Biochemist: How does a binder cover exposed aromatic and aliphatic side chains while accommodating the charges around them? That is the problem at this site on a conjectural molybdenum-pterin-binding protein from Thermoproteaceae.

The target is: MVVRVKTRVWVDKDGQEIIGPGIYNILKALEETGSIASAARKLGYSYKFIWTYIKKLEDVLGVPLVESRRGGKERGVSELTEVGKLLLSYYENMNKEVEQVVRAWEGKFTELLSHLDQYVSKPSREEEEIPYYEEE

The starting minibinder, of 72 residues, is: SEEELIALFKEFEEKVIETLNDRLLVLFMYMAKKYGIPSFIDEDADYDFDDEEYEDLSLEELIALFEEILNQ

Co-folded model of the target and the binder:
């Protein structure tokens, strides 16, 4: 028997569900690769899609999440801003706490569901006639 | 057909950008990766996607889920 408690956790801002696993994965890929182009390849999506999503989210939040590094590498090098790093950190920490609760409740439901036969009414050996359909 | 699926995914991509809905983003990224139509197939080792919630769904069911979330 496999019991799973499923959750979806997103942060809503002014009626928009804009912070969740999607932007987390994008920002994490950027942190790991150091460029939007490499992050997009790692995610398996076009550079244009990833860049556009990030820039539009920045417009909604009113702050930058990424910025280009100055110096020799212009287009391929981006760093997370302080806010970008905070979003990663906050989302990771929130998920760790949620995961702990999820694991605990999976154990509790596993225990319950493994012993449901203890709660079955004792079958009446003779009153248990299976009705068959009268259309015949 | 492949052409119809590409057109649908382009439409979904646009809606993800327009709404900035993270649930739609995750669902779109899952579908695009699984069906490979608009994306460069990536190395699995780099992401901890929880795709278990979508794993048993057919393409038709995934499309219906996308539209359901979009209309909320």
């Amino acid at each position: 028997m496999v019991v799973r408690v499923k959750t979806r956790v997103w942060v809503d801002k002014d009626g928009q569900e804009i912070i969740g696993p999607g932007i987390y994965n994008i920002l994490k890929a950027l942190e790991e690769t150091g460029s939007i182009a490499s992050a997009a390849r790692k995610l398996g999506y076009s550079y244009k899609f990833i860049w556009t999503y990030i820039k539009k989210l920045e417009d909604v939040l009113g702050v930058p999440l990424v910025e280009s590094r100055r110096g020799g590498k212009e287009r391929g090098v981006s760093e997370l801003t302080e806010v970008g790093k905070l979003l990663l950190s906050y989302y990771e920490n929130m998920n760790k706490e949620v995961e702990q609760v999820v694991r605990a409740w999976e154990g509790k439901f596993t225990e319950l569901l493994s012993h449901l036969d203890q709660y079955v009414s004792k079958p009446s050996r003779e009153e248990e006639e299976i009705p068959y359909y009268e259309e015949e | 057909s492949e052409e119809e699926l590409i057109a649908l995914f382009k439409e979904f991509e646009e809606k993800v950008i327009e709404t900035l809905n993270d649930r739609l983003l995750v669902l779109f990224m899952y579908m695009a990766k699984k069906y490979g139509i608009p994306s460069f197939i990536d190395e699995d080792a780099d992401y901890d996607f929880d795709d278990e919630e979508y794993e048993d769904l057919s393409l038709e069911e995934l499309i219906a889920l996308f539209e359901e979330i979009l209309n909320q």

Structural biologist: All the structures and outcomes here come from computation, not laboratory measurement. Each candidate is compared with its parent, the best design so far.

Biochemist: Take the binder substitutions L20→M/M29→I.

Structural biologist: L20, in a loop, rests against target Y53, K56 and V60. M29, in the second helix, touches target Y45 and makes a backbone hydrogen bond to it. The candidate is predicted to bind worse. It has no reliable pose, but both replacements are hydrophobic, so shape may matter.

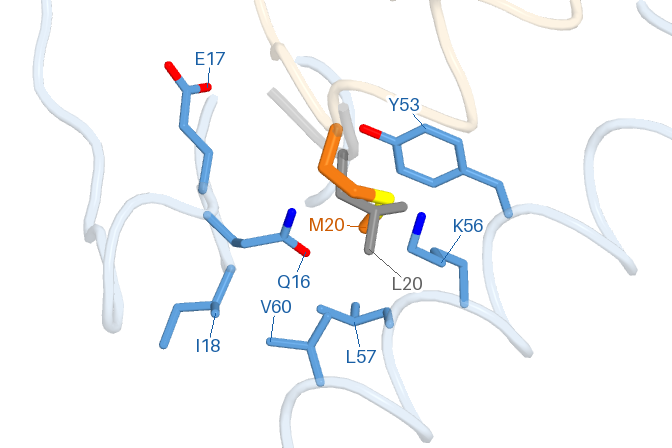
L20→M near target Y53, K56 and V60, with the old side chain gray, the new one orange and target residues blue. Dashes in these pictures mark polar contacts in a single prediction; a bond that most other predictions lack is treated as absent in the text.

Biochemist: What about M29→V/Y47→I?

Structural biologist: M29 meets target Y45, while loop residue Y47 lies against target N25 and L43. This scores below the parent. Its placement is uncertain, though shorter, branched side chains might not reach those partners.

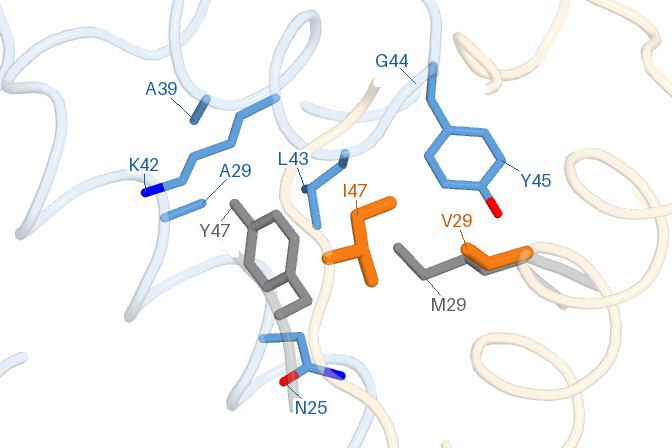
M29→V/Y47→I overlaid on the parent's pose, near target N25, L43 and Y45.

Biochemist: And L20→D/R23→Y?

Structural biologist: L20 occupies the target's Y53 patch, and R23 touches target W10 and E17, near the like charge of target R8. The pair comes out far behind in the prediction, with no dependable pose. Burying a carboxylate could cost more than relieving repulsion saves.

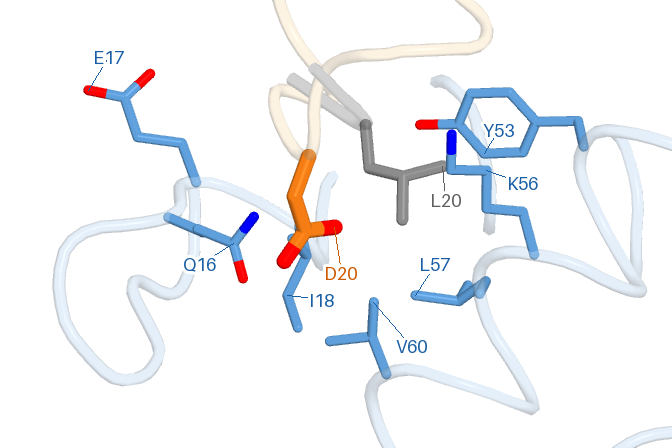
L20→D overlaid on the parent's pose, near target Y53, L57 and V60.

Biochemist: How does E13→R/D42→G fare?

Structural biologist: E13, in the first helix, contacts target F49, and loop residue D42 contacts target K42. Predicted binding is far worse. The new contacts are unclear, but a more positive binder may suit this lysine-bearing surface poorly.

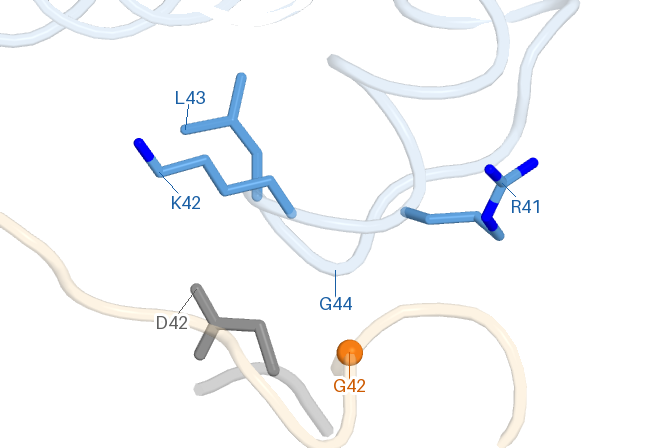
D42→G beside target R41, K42, L43 and G44.

Biochemist: What happens with L20→F/R23→L?

Structural biologist: These again replace the leucine on target Y53 and the arginine on target W10 and E17. The candidate scores far below the parent and cannot be placed reliably. A rigid ring may not fit where leucine does.

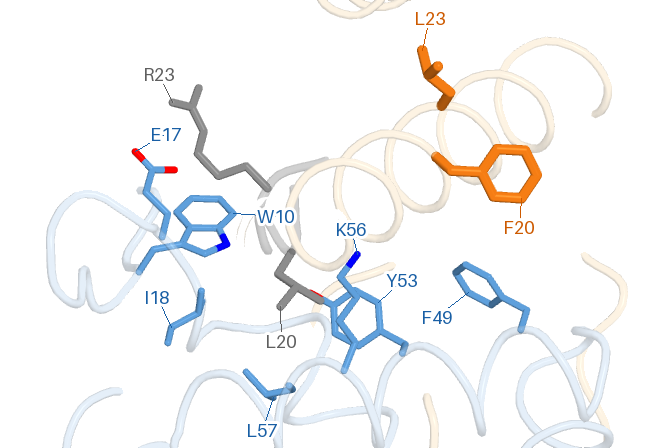
L20→F/R23→L overlaid on the parent's pose, near target W10, E17 and Y53.

Biochemist: And V16→Y/M29→W?

Structural biologist: V16, in the first helix, sits against target F49 and Y53, and M29 against target Y45. This is predicted to bind much worse. Without a trustworthy pose, crowding by the two large rings is only a plausible explanation.

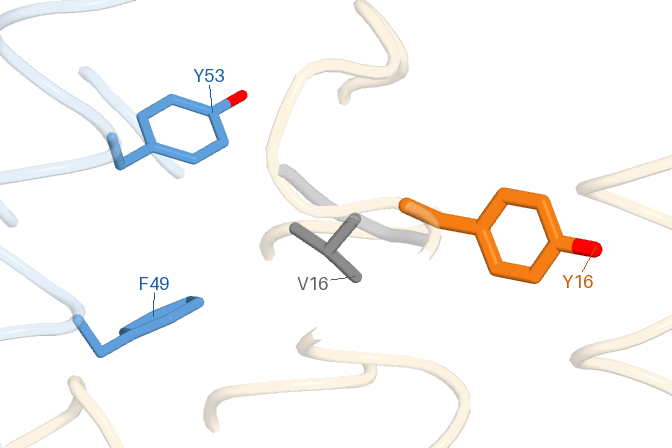
V16→Y overlaid on the parent's pose, beside target F49 and Y53.

Biochemist: What about I17→L/D46→V?

Structural biologist: I17, in the first helix, touches target F49, T52 and Y53, while loop residue D46 forms a salt bridge with target K42. The candidate comes out ahead in the prediction and becomes the parent. L17 keeps those partners and adds target K56, while V46 touches K42 without the bridge. Leucine's different branching may extend the packing, though neither substitution is tested alone.

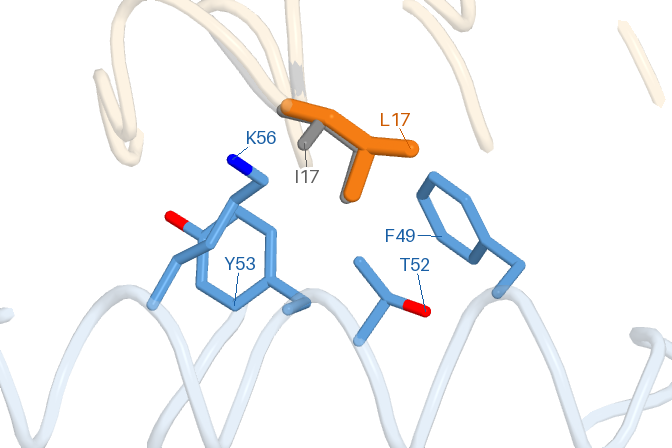
I17→L among target F49, T52, Y53 and K56.

Biochemist: How about L20→G/Y47→D?

Structural biologist: Besides its packing, L20 now makes a backbone hydrogen bond to target Y53. Y47 still meets target N25 and L43. This scores far below the new parent. No clear pose emerges, perhaps because both substitutions remove nonpolar surface.

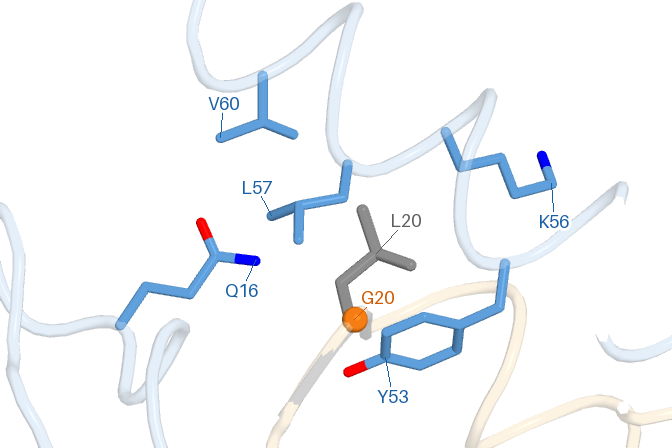
L20→G overlaid on the parent's pose, near target Y53, K56 and V60.

Biochemist: And T19→N/D44→I?

Structural biologist: Both sit in loops. T19 has a backbone hydrogen bond to target Q16, and D44 has no consistent partner. The pair is predicted to bind far worse. Its pose is uncertain, and the parent's contacts do not explain the loss.

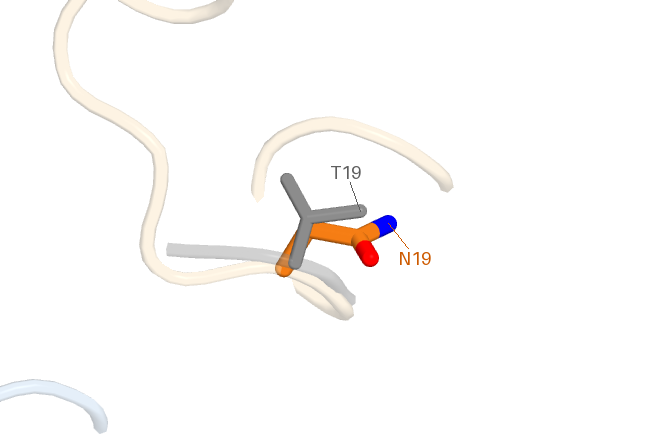
T19→N, with no target residue close enough to be drawn.

Biochemist: How does L20→W/M29→W fare?

Structural biologist: L20 nestles among target Y53, K56 and V60, and M29 lies against target Y45. The candidate scores far below the parent. Its contacts cannot be assigned with confidence, but tryptophan may be too bulky for one or both positions.

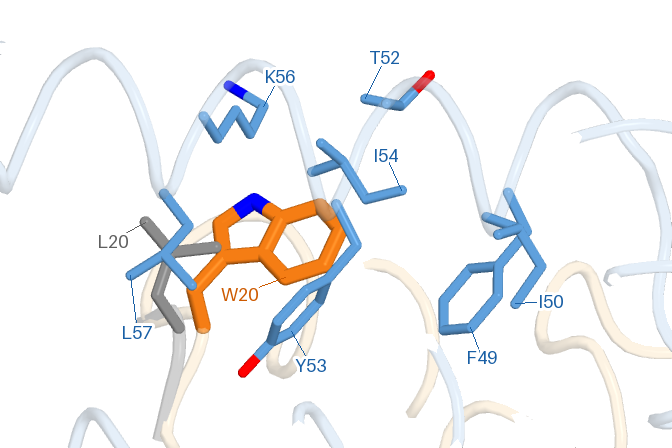
L20→W overlaid on the parent's pose, near target F49, Y53, K56 and L57.

Biochemist: What does Y30→R/F49→Q do?

Structural biologist: Y30 grazes target Y45, while the binder's own F49, in a loop, covers target P21, G22 and N25. The candidate comes out behind in the prediction. R30 finds no lasting contact, and Q49 only brushes N25. Binder L20 gains a backbone hydrogen bond to target Q16, but binder D22 loses target W10 and binder V46 loses target K42. Those indirect losses may contribute.

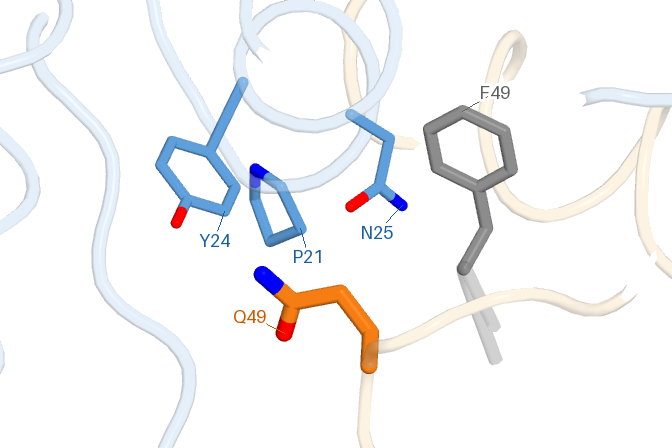
Binder F49→Q near target P21, Y24 and N25, with the parent overlaid on the new pose.

Biochemist: And E13→V/N21→H?

Structural biologist: E13 leans on target F49, and loop residue N21 skims target E17 and Y53. This scores far below the parent, with no reliable placement. Losing asparagine might disturb the turn into the second helix.

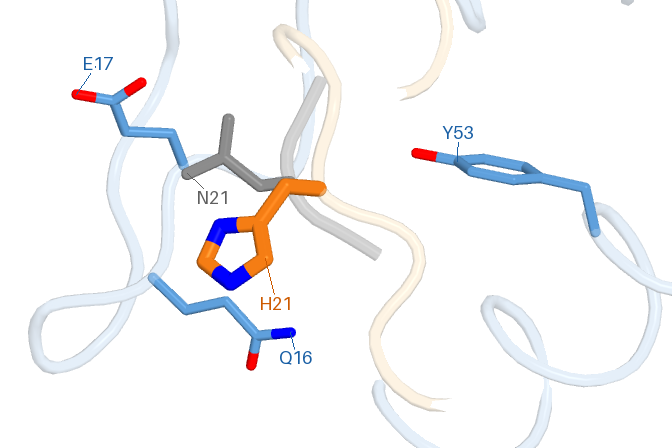
N21→H overlaid on the parent's pose, near target Q16, E17 and Y53.

Biochemist: What about L17→I/L20→G?

Structural biologist: Both leucines touch target Y53 and K56, among other residues. The candidate falls far behind in the prediction, and its contacts are unresolved. Isoleucine is accommodated in the starting design, so suspicion falls mainly on the glycine.

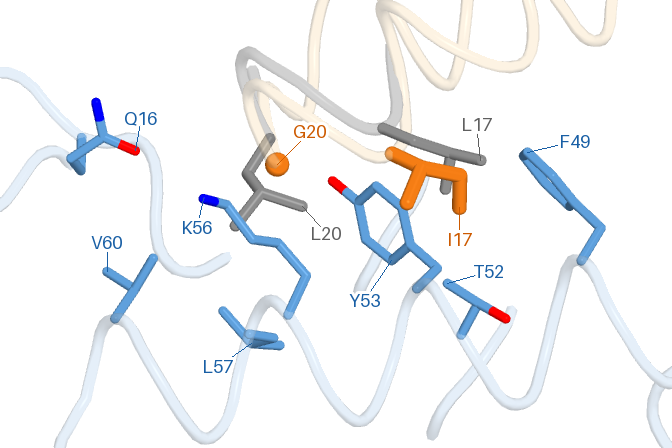
L17→I/L20→G near target F49, Y53, K56 and V60.

Biochemist: How does L20→M/E53→A compare?

Structural biologist: L20 fills its usual patch, and binder loop residue E53 forms a salt bridge with target R8. Binding is predicted to be far worse. There is no convincing pose, but alanine cannot keep that bridge, and flexible methionine may fit less snugly than leucine.

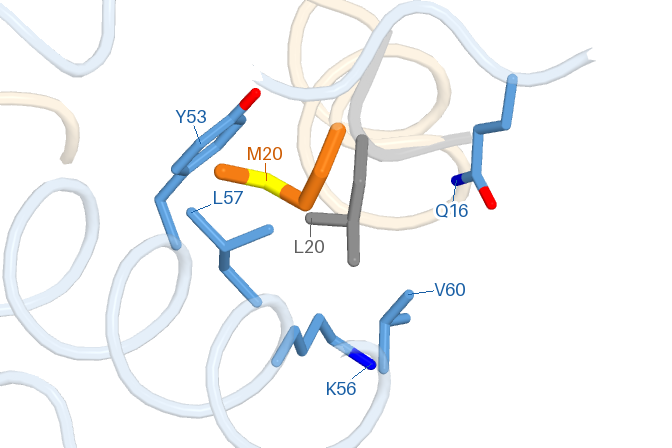
L20→M overlaid on the parent's pose, near target Y53, K56 and V60.

Biochemist: And S39→G/V46→D?

Structural biologist: Loop residue S39 has no stable partner, while V46 touches target K42. This scores above the parent, and both substitutions carry forward. G39 lightly contacts target S46, and the restored D46 forms a hydrogen bond with K42, backbone to backbone. Binder M29 also reaches target L43, and binder E52 gains a salt bridge with target R4. Glycine may let the loop settle closer, although its share cannot be separated from aspartate's.

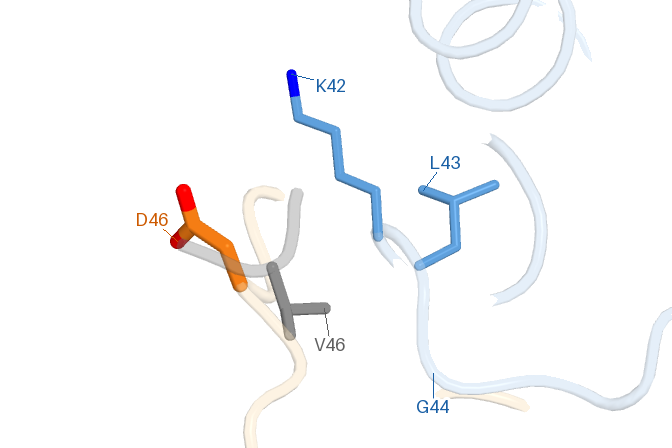
V46→D beside target K42, L43 and G44.

Biochemist: What about V16→L/F49→S?

Structural biologist: V16 contacts target F49 and Y53, while binder F49 now touches just target N25. The candidate is predicted to bind better and is kept. L16 retains both aromatic partners, and S49 has no persistent contact. Binder L20 gains target L57 and trades its backbone hydrogen bond to target Y53 for one to target E17. Binder L17 loses target F49, and binder D22 rearranges its bond to E17. The longer side chain at 16 may shift the packing favorably, though the serine could also contribute.

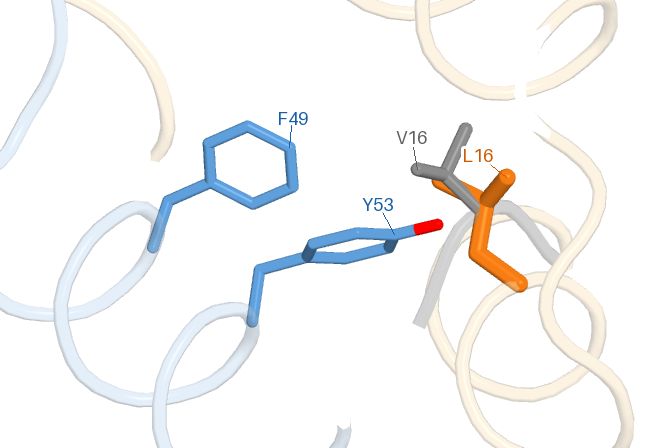
V16→L against target F49 and Y53.

Biochemist: Which design is best overall?

Structural biologist: That one, which is predicted to bind far better than the start. It carries V16→L/I17→L/S39→G/F49→S, with position 46 back at aspartate.

Its sequence is: SEEELIALFKEFEEKLLETLNDRLLVLFMYMAKKYGIPGFIDEDADYDSDDEEYEDLSLEELIALFEEILNQ

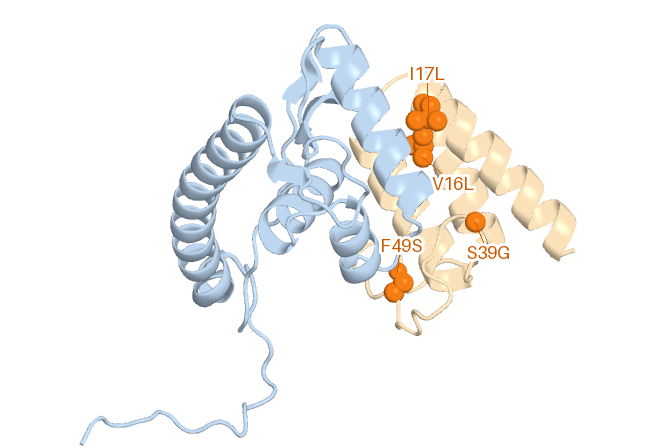
The whole final complex, with the target pale blue, the binder pale orange and side chains that differ from the start as orange spheres.

Biochemist: So what does this target want from a binder?

Structural biologist: The predictions favor leucines at binder positions 16, 17 and 20, covering the target helix from F49 to V60. Binder L25, V26, F28 and M29 extend that hydrophobic face over target P21, I23, Y45 and F49. Polar contacts surround it: binder D22 forms hydrogen bonds to the backbone of target G20, G22 and I23, while binder G39, F40 and D42 use their backbones to meet target S46 and G44. Binder E52 and E53 supply negative charges for target K6 and R8.

Because the substitutions come in pairs, individual lessons remain inferences. Still, every candidate that replaces binder E13, L20, R23, M29 or Y47 scores below its parent, whereas binder position 49 can do without its ring. The predictions favor keeping methionine at 29, avoiding large aromatics at 16, 20 and 29, and above all leaving leucine at 20.